# Fitting a nanobody to a thioesterase strand

A leucine on a short strand, flanked by a loop and helices, marks the centre of this site on 4-hydroxybenzoyl-CoA thioesterase from Commensalibacter. The binder is a 124-residue nanobody. Every structure and outcome here is computed, and none is measured.

Target sequence: MEIMAQEGDEVLTKARLMSKDEIQNYQFRICYEDTDAGGVVYHAKYLGIAERARTECIRRLGGTVAELYYEYGQILVVRQMEIQYKKPLFLDDMANVRTSLITALGASCWLSQVFSREDEIVTEIKLQLVCLKKSDYTPSPFPRNWQKIFDALSEVNS

Starting nanobody: QVQLQESGGGLVQPGGSLRLSCAASGFTVSTYDTSWVRQAPGEGREWVSGISAGGGSTDYADSVKGRFTIARDNVKNTLYLLMDSLKSDDTAVYYCAKALRVSYKTGIIVVDSWGQGTQVTVSS

In silico complex, binder last:
């Protein structure tokens, strides 16, 4: 008897269709909260915007931080990050963050997050995410579903 | 090369039936989630029905549930949409789509490839 099948076997009754390009891109408006007194984005704000961008990208592909935490007992942490600030973003700019996979291992991955304004690259981020057990903060492999999510973010197009 | 070729569209009267076919090449149809999608004149694309990889679980939009049936023939590598009780609102170009990823929690289908489409027109 499939008593719990409905909870474990989700049914799709409507769907939003998105291309891979739409999944990887996160658009946002620069607001007062993001800027310093000179009207440009404060350098530390890029880290928070990038986190929102990759979190949304992964969620669109079916992975949530809540699932990782509550169902798998795992968390994500940033272990390393390289940022190149090439050009400023200004108040009221419409910017885009493109998230893609550089490489993945069992318990870690490297992502590229490129900020642009009207196709002009303004900031580039390369970061390493590590999947940890929440109980003792030791490395733990990503769940299989998450491994597939990262595979879908590869810049290798077929 | 992934290719999807729809056929079987046409002009039918309200209450009529059609069977659409989608011949797939460049991939094995049973190993990916696949869907039928339609686009009415002047509107965006609307998801109609999907069939999952492997076991073949089927899903339907509320607007077609009970009237349409999605099916897959793994030997012919072909996806079908059996449409019964057609209404004027069903008039659209119908596409089959190969999904890169289906997110059941968010309701998002990430489409990898589309066919050229086949016209279905329902009018008296």
């Amino acid at each position: 008897m499939e008593i719990m099948a409905q909870e474990g076997d989700e049914v799709l009754t409507k769907a939003r269709l998105m291309s891979k390009d739409e999944i990887q891109n996160y658009q946002f408006r620069i607001c007062y909260e993001d800027t310093d007194a000179g009207g440009v984005v404060y350098h530390a704000k890029y880290l928070g915007i990038a986190e929102r961008a990759r979190t949304e990208c992964i969620r669109r592909l079916g992975g949530t931080v809540a699932e990782l935490y509550y169902e798998y007992g795992q968390i994500l942490v940033v272990r390393q990050m390289e940022i190149q600030y090439k050009k400023p973003l200004f108040l009221d700019d419409m910017a885009n963050v493109r998230t893609s996979l550089i490489t993945a291992l069992g318990a870690s991955c490297w992502l590229s997050q490129v900020f642009s304004r009207e196709d002009e690259i303004v900031t580039e981020i390369k970061l390493q995410l590590v999947c940890l057990k929440k109980s003792d903060y030791t490395p733990s492999p990503f769940p299989r579903n998450w491994q597939k999510i990262f595979d879908a973010l590869s810049e290798v197009n077929s | 090369q992934v290719q999807l070729q729809e056929s079987g569209g046409g002009l039918v009267q309200p209450g009529g039936s059609l069977r659409l076919s989608c011949a797939a090449s460049g991939f094995t149809v049973s190993t990916y989630d696949t869907s039928w999608v339609r686009q009415a004149p002047g509107e965006g694309r609307e998801w109609v029905s999907g069939i999952s990889a492997g076991g073949g679980s089927t899903d339907y939009a509320d607007s077609v549930k009970g009237r349409f049936t999605i099916a897959r023939d793994n030997v012919k590598n072909t996806l079908y949409l059996l449409m019964d009780s057609l209404k004027s609102d069903d008039t659209a170009v119908y596409y089959c789509a190969k999904a890169l990823r289906v997110s059941y929690k968010t309701g998002i289908i990430v489409v990898d490839s589309w066919g050229q489409g086949t016209q279905v027109t329902v009018s008296s």

Numbering is sequential along each chain. In the starting model, the nanobody's CDR3 loop pairs with the backbone of target Arg16 and Met18, on either side of that leucine, Leu17. Each round tests one swap against the template, meaning the best design so far.

## Round 1: p.Ile109Tyr

In CDR3, Ile109 rests against target Leu12, Ala15 and Leu17, with backbone hydrogen bonds to Arg16 and Met18. Could p.Ile109Tyr weaken the interaction? Yes, it likely weakens it greatly. The variant cannot be placed reliably, perhaps because a polar-tipped ring fits this nonpolar patch poorly.

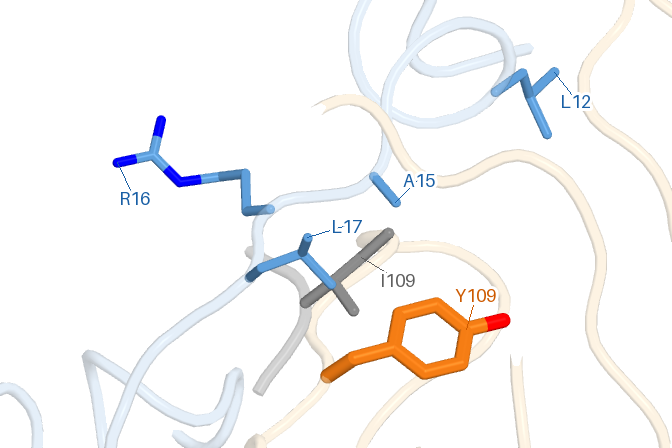
The p.Ile109Tyr swap, old side chain gray and new orange, with target Leu12, Ala15, Arg16 and Leu17 in blue. Dashes in these pictures mark polar contacts in a single prediction; only those that persist from model to model count as bonds in the text.

## Round 2: p.Val102Leu

Val102 in CDR3 only grazes target Leu12. Would p.Val102Leu bind better or worse than the template? Far worse, the prediction says, and no convincing arrangement emerges. So faint a contact does not explain this; valine's branching near the backbone may help shape the loop.

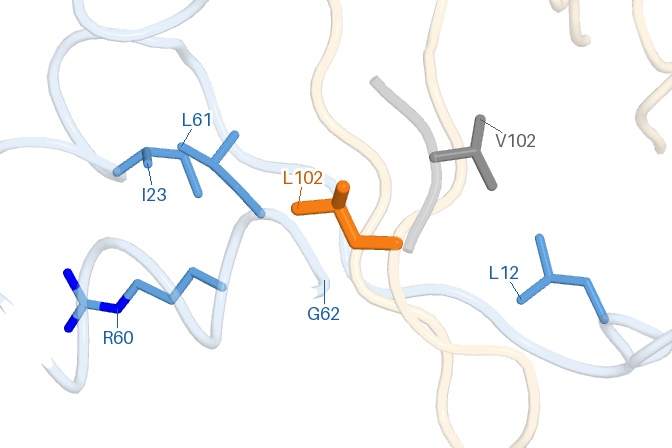
The p.Val102Leu variant laid onto the template's pose, near target Leu12, Ile23 and Leu61.

## Round 3: p.Val111Leu

CDR3's Val111 touches target Leu17 and pairs with the backbone of Met18. Is p.Val111Leu neutral for binding? No, it is predicted to be detrimental. The docking becomes uncertain, possibly because leucine is longer and less inclined to form a strand.

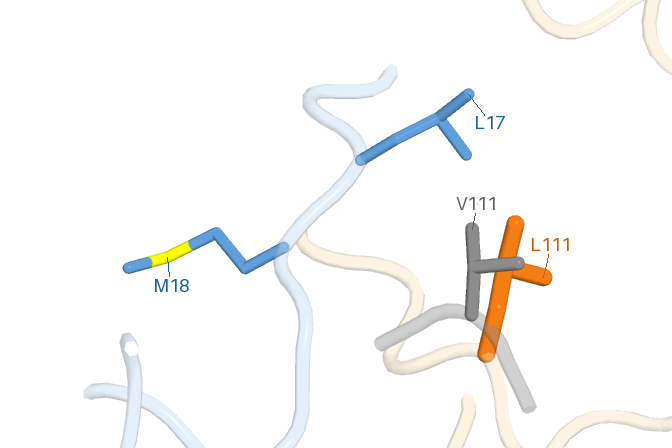
The p.Val111Leu swap beside target Leu17 and Met18.

## Round 4: p.Lys105Gly

Lys105 in CDR3 forms salt bridges with target Glu67 and Glu71. What would you predict for p.Lys105Gly? Probably much weaker engagement. No dependable complex results. Glycine removes the charged side chain and loosens the backbone, and either could matter.

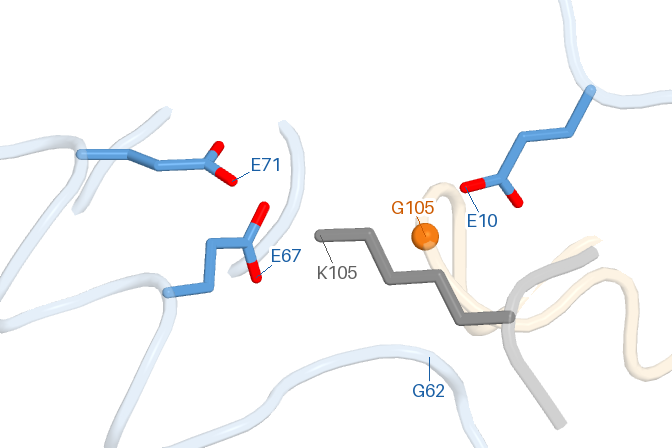
The p.Lys105Gly variant laid onto the template's pose, near target Glu67 and Glu71.

## Round 5: p.Thr34Met

Thr34 in CDR1 has no consistent contact with the target. Could p.Thr34Met weaken the interaction? Unlikely; it is expected to strengthen it, and the swap joins the template. Methionine makes no lasting contact either, so the benefit may come indirectly, from better packing within the nanobody.

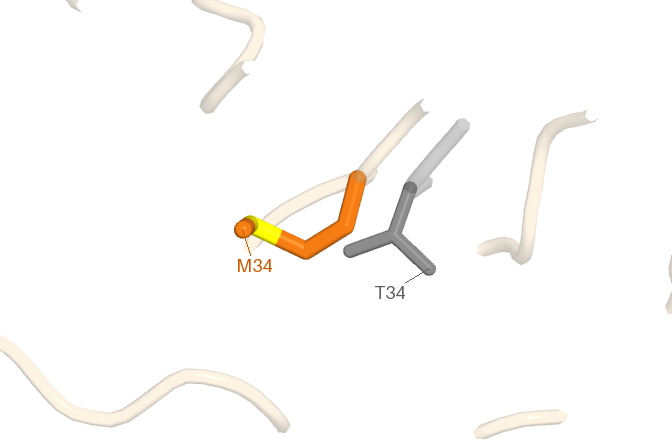
The p.Thr34Met swap, with no target residue close enough to draw.

## Round 6: p.Tyr104Trp

CDR3's Tyr104 lies against target loop residues Glu10, Val11 and Leu12. Would p.Tyr104Trp bind better or worse than the new template? Much worse, as modelled. Its position on the target is unresolved, suggesting that the larger ring cannot stand in for tyrosine's shape or hydroxyl.

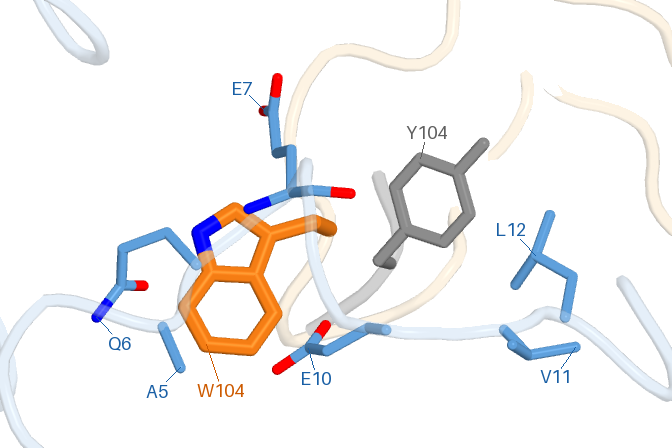
The p.Tyr104Trp variant laid onto the template's pose, near target Glu10, Val11 and Leu12.

## Round 7: p.Gly107Ala

Gly107 in CDR3 shares a backbone hydrogen bond with target Arg16. Is p.Gly107Ala a neutral change? No, the computed penalty is large, and the nanobody finds no clear placement. The loop may need backbone angles here that only glycine adopts easily.

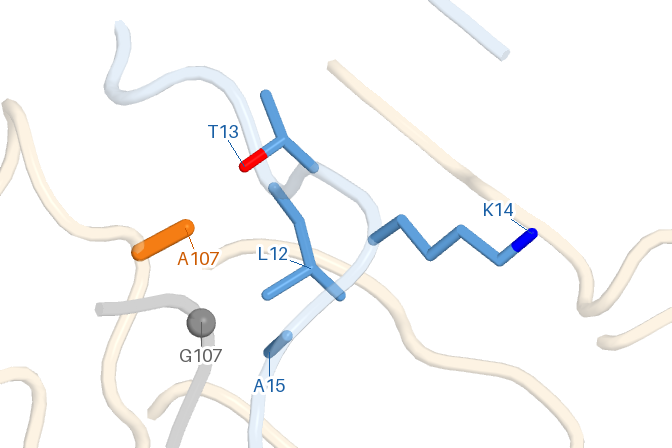
The p.Gly107Ala swap with target Leu12, Thr13, Lys14 and Ala15.

## Round 8: p.Ser103Asn

CDR3's Ser103 brushes target Leu12, Leu61 and Gly62. What should p.Ser103Asn do to engagement? It is predicted to weaken it sharply. The complex is too uncertain to read contacts from, but there may be room here only for a small residue.

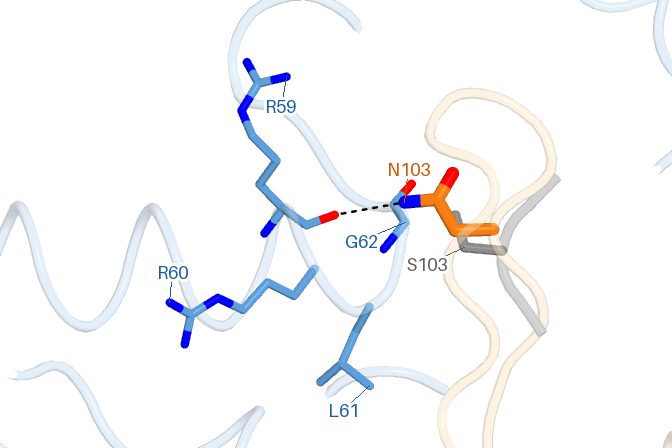
The p.Ser103Asn swap near target Arg60, Leu61 and Gly62.

## Round 9: p.Thr106Glu

In this template, CDR3's Thr106 just reaches target Arg59. Could p.Thr106Glu weaken the interaction? Yes, that is the prediction. Glutamate only skims target Arg16 and Gly62 and forms no salt bridge despite the nearby arginines, so its charge may bring a cost with no return.

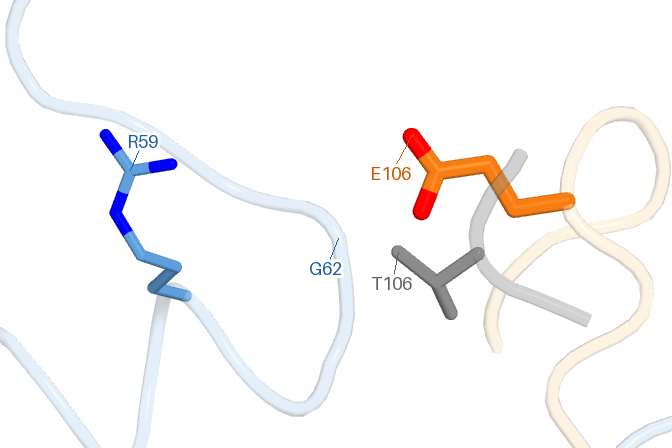
The p.Thr106Glu swap beside target Arg59 and Gly62.

## Round 10: p.Lys105Ser

The binder's Lys105 now leans on target Glu67. Would p.Lys105Ser bind better or worse? Far worse, by computation, with no trustworthy docking. Serine fares like glycine, which points to lysine's charge and reach more than to backbone flexibility.

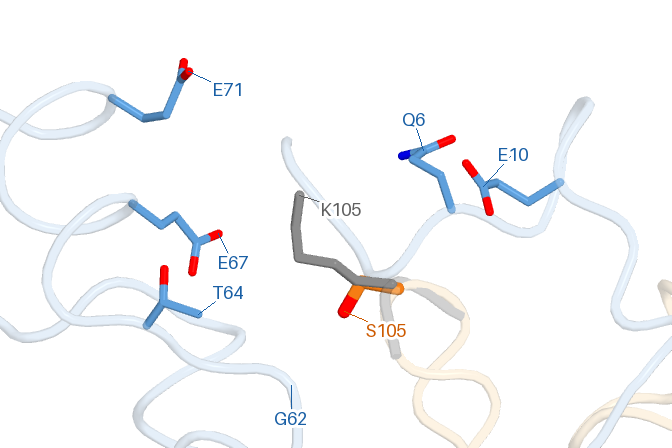
The p.Lys105Ser swap with target Thr64, Glu67 and Glu71.

## Round 11: p.Ile109Trp

The binder's Ile109 meets target Ala15 and Leu17 while pairing with the strand. Is p.Ile109Trp neutral for binding? No, it is expected to be highly detrimental. No settled arrangement appears. As with tyrosine, a bulky ring could force the paired backbones apart.

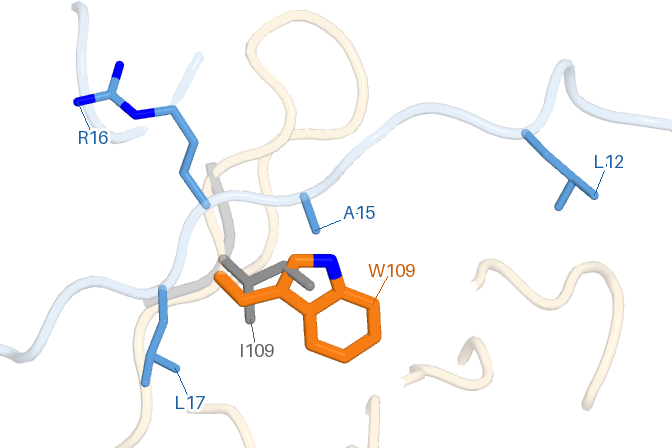
The p.Ile109Trp swap among target Leu12, Ala15, Arg16 and Leu17.

## Round 12: p.Arg101His

Arg101 in CDR3 rests on target Leu61. What would you predict for p.Arg101His? Probably much stronger engagement, and the swap is carried forward with p.Thr34Met.

Histidine keeps that contact, hydrogen-bonds to the backbone of target Leu61 and nestles against Lys148, Ile149 and Ala152. Elsewhere, binder Trp47 gains contact with target Leu17, and binder Ser103 with target Leu61. A compact ring offering both a flat face and a polar nitrogen seems to suit these helices better than a long, flexible arginine.

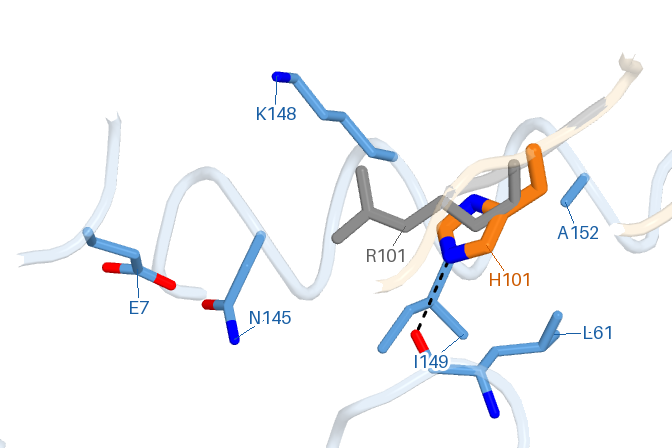
The p.Arg101His swap among target Leu61, Lys148, Ile149 and Ala152.

## Round 13: p.Ile108Gln

CDR3's Ile108 sits against target Met18 and Arg60. Could p.Ile108Gln weaken the interaction? Yes, the predicted loss is large, and the binding geometry is left in doubt. Methionine and the carbon stem of arginine plausibly prefer a nonpolar neighbour to an amide.

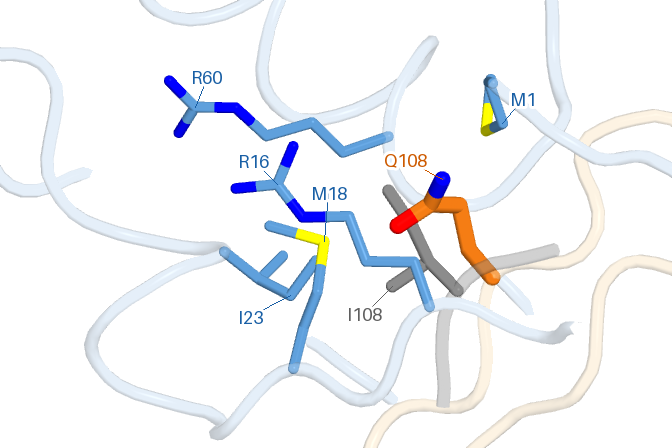
The p.Ile108Gln swap near target Met18, Ile23 and Arg60.

## Round 14: p.Ser103Tyr

The binder's Ser103 now presses on target Leu61. Would p.Ser103Tyr bind better or worse? Much worse, according to the model. Tyrosine touches Leu61 and hydrogen-bonds to its backbone, but the nanobody shifts, and its His101 loses hold of target Leu61 and Ile149. The larger residue apparently gains its bond at a neighbour's expense.

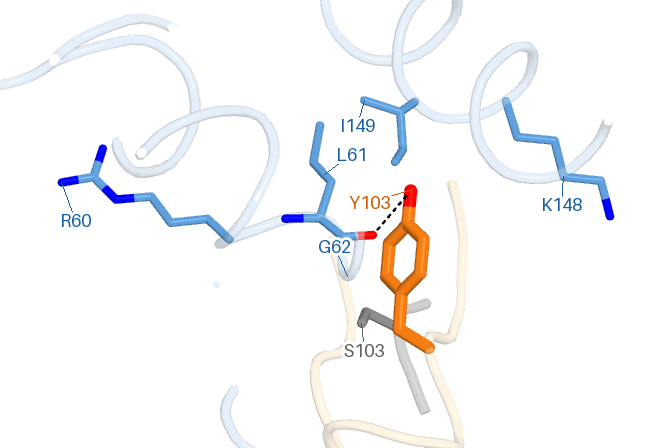
The p.Ser103Tyr swap with target Leu61, Lys148 and Ile149.

## Round 15: p.Ile109Gln

The binder's Ile109, still paired with the strand, covers target Leu12, Ala15 and Leu17. Is p.Ile109Gln neutral? No, predicted binding falls steeply, with no credible placement. Since glutamine is slimmer than the rings tried earlier, nonpolar character and branching probably matter alongside size.

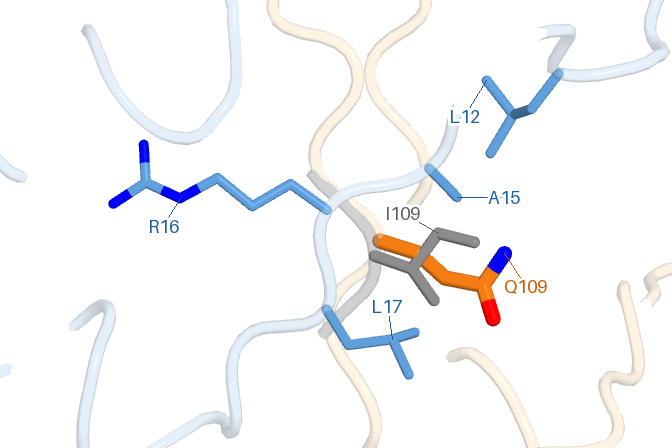
The p.Ile109Gln swap beside target Leu12, Ala15 and Leu17.

## Round 16: p.His101Tyr

The binder's His101 bonds to target Leu61 and spans across to Lys148, Ile149 and Ala152. What would you expect from p.His101Tyr? Probably weaker engagement. Tyrosine keeps the same contacts, and binder Ser103 adds a hydrogen bond to the backbone of target Leu61, so the contacts leave the decline unexplained.

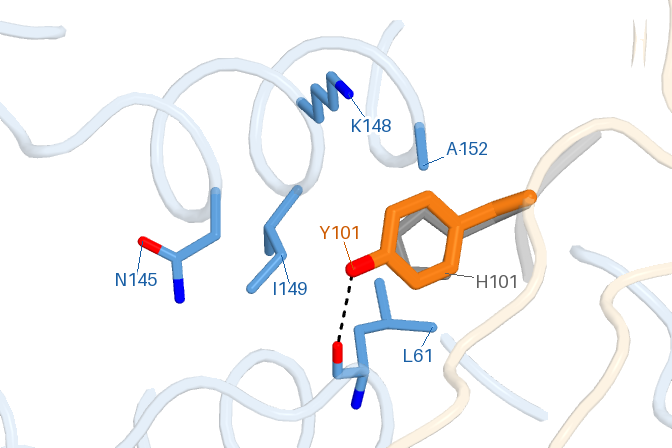
The p.His101Tyr swap among target Leu61, Lys148, Ile149 and Ala152.

## Round 17: p.Tyr104Phe

The binder's Tyr104 still lies along target Glu10, Val11 and Leu12. Could p.Tyr104Phe weaken the interaction? Yes, it is predicted to weaken it greatly. The ring keeps Glu10 and Leu12 but loses Val11. In the framework, Trp47 parts from target Thr13 and Lys14, and Asp62 loses its backbone bond to target Thr13. The hydroxyl may help align this loop, though no hydrogen bond from it to the target is evident.

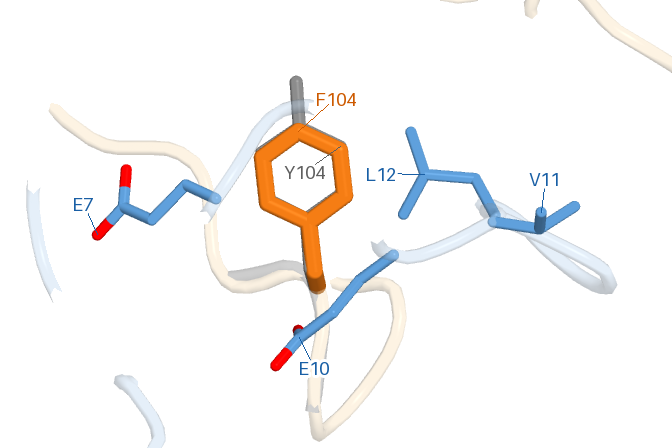
The p.Tyr104Phe swap near target Glu10, Val11 and Leu12.

## Round 18: p.Ile108Asn

The binder's Ile108 remains against target Met18 and Arg60. Would p.Ile108Asn bind better or worse? Far worse, as computed. Asparagine touches Met18 and hydrogen-bonds to the backbone of Arg60, but that apparently cannot replace nonpolar packing, in keeping with the glutamine result.

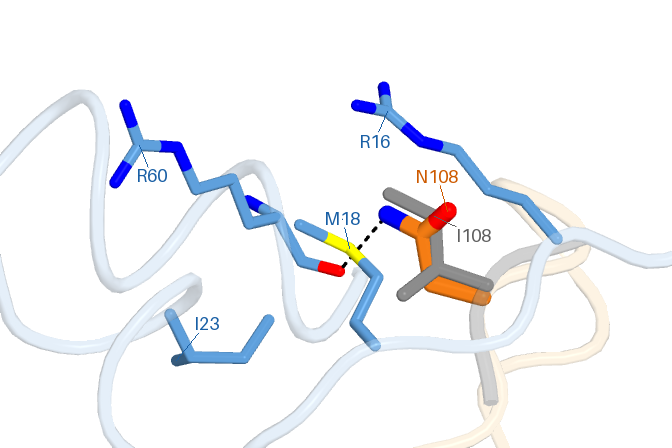
The p.Ile108Asn swap with target Arg16, Met18, Ile23 and Arg60.

## What this target wants

The best design carries p.Thr34Met/p.Arg101His. It ranks far above the start, and its predicted interface is moderately confident.

Final nanobody: QVQLQESGGGLVQPGGSLRLSCAASGFTVSTYDMSWVRQAPGEGREWVSGISAGGGSTDYADSVKGRFTIARDNVKNTLYLLMDSLKSDDTAVYYCAKALHVSYKTGIIVVDSWGQGTQVTVSS

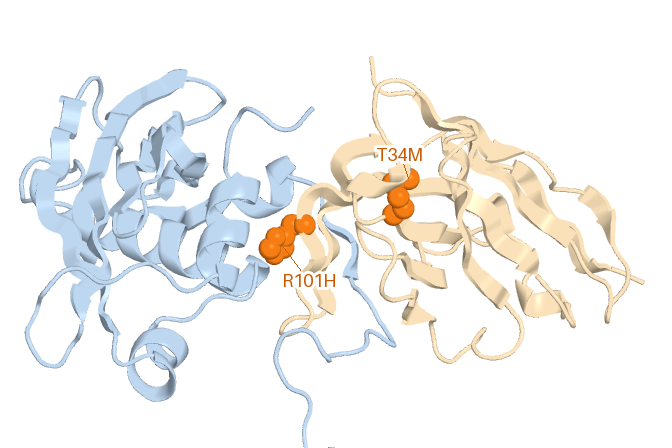
The final complex, target pale blue and binder pale orange, with binder Met34 and His101 as orange spheres.

The predictions favor a CDR3 that pairs with the target's strand through Gly107, Ile109 and Val111, with branched, nonpolar side chains at 108, 109 and 111 covering target Leu17 and Met18. They prefer histidine at 101 against the helices, tyrosine at 104 along the loop, lysine at 105 facing target Glu67, and methionine at 34 away from the interface. Binder Val37, Trp47, Asp59, Asp62, Leu100 and Val110 also make contact but are untested.

The predictions disfavor extra bulk at binder positions 102, 103, 107, 109 and 111, amides at 108 and 109, phenylalanine or tryptophan at 104, small neutral residues at 105, and glutamate at 106. They also weigh against a new hydrogen bond when it comes at the cost of existing packing.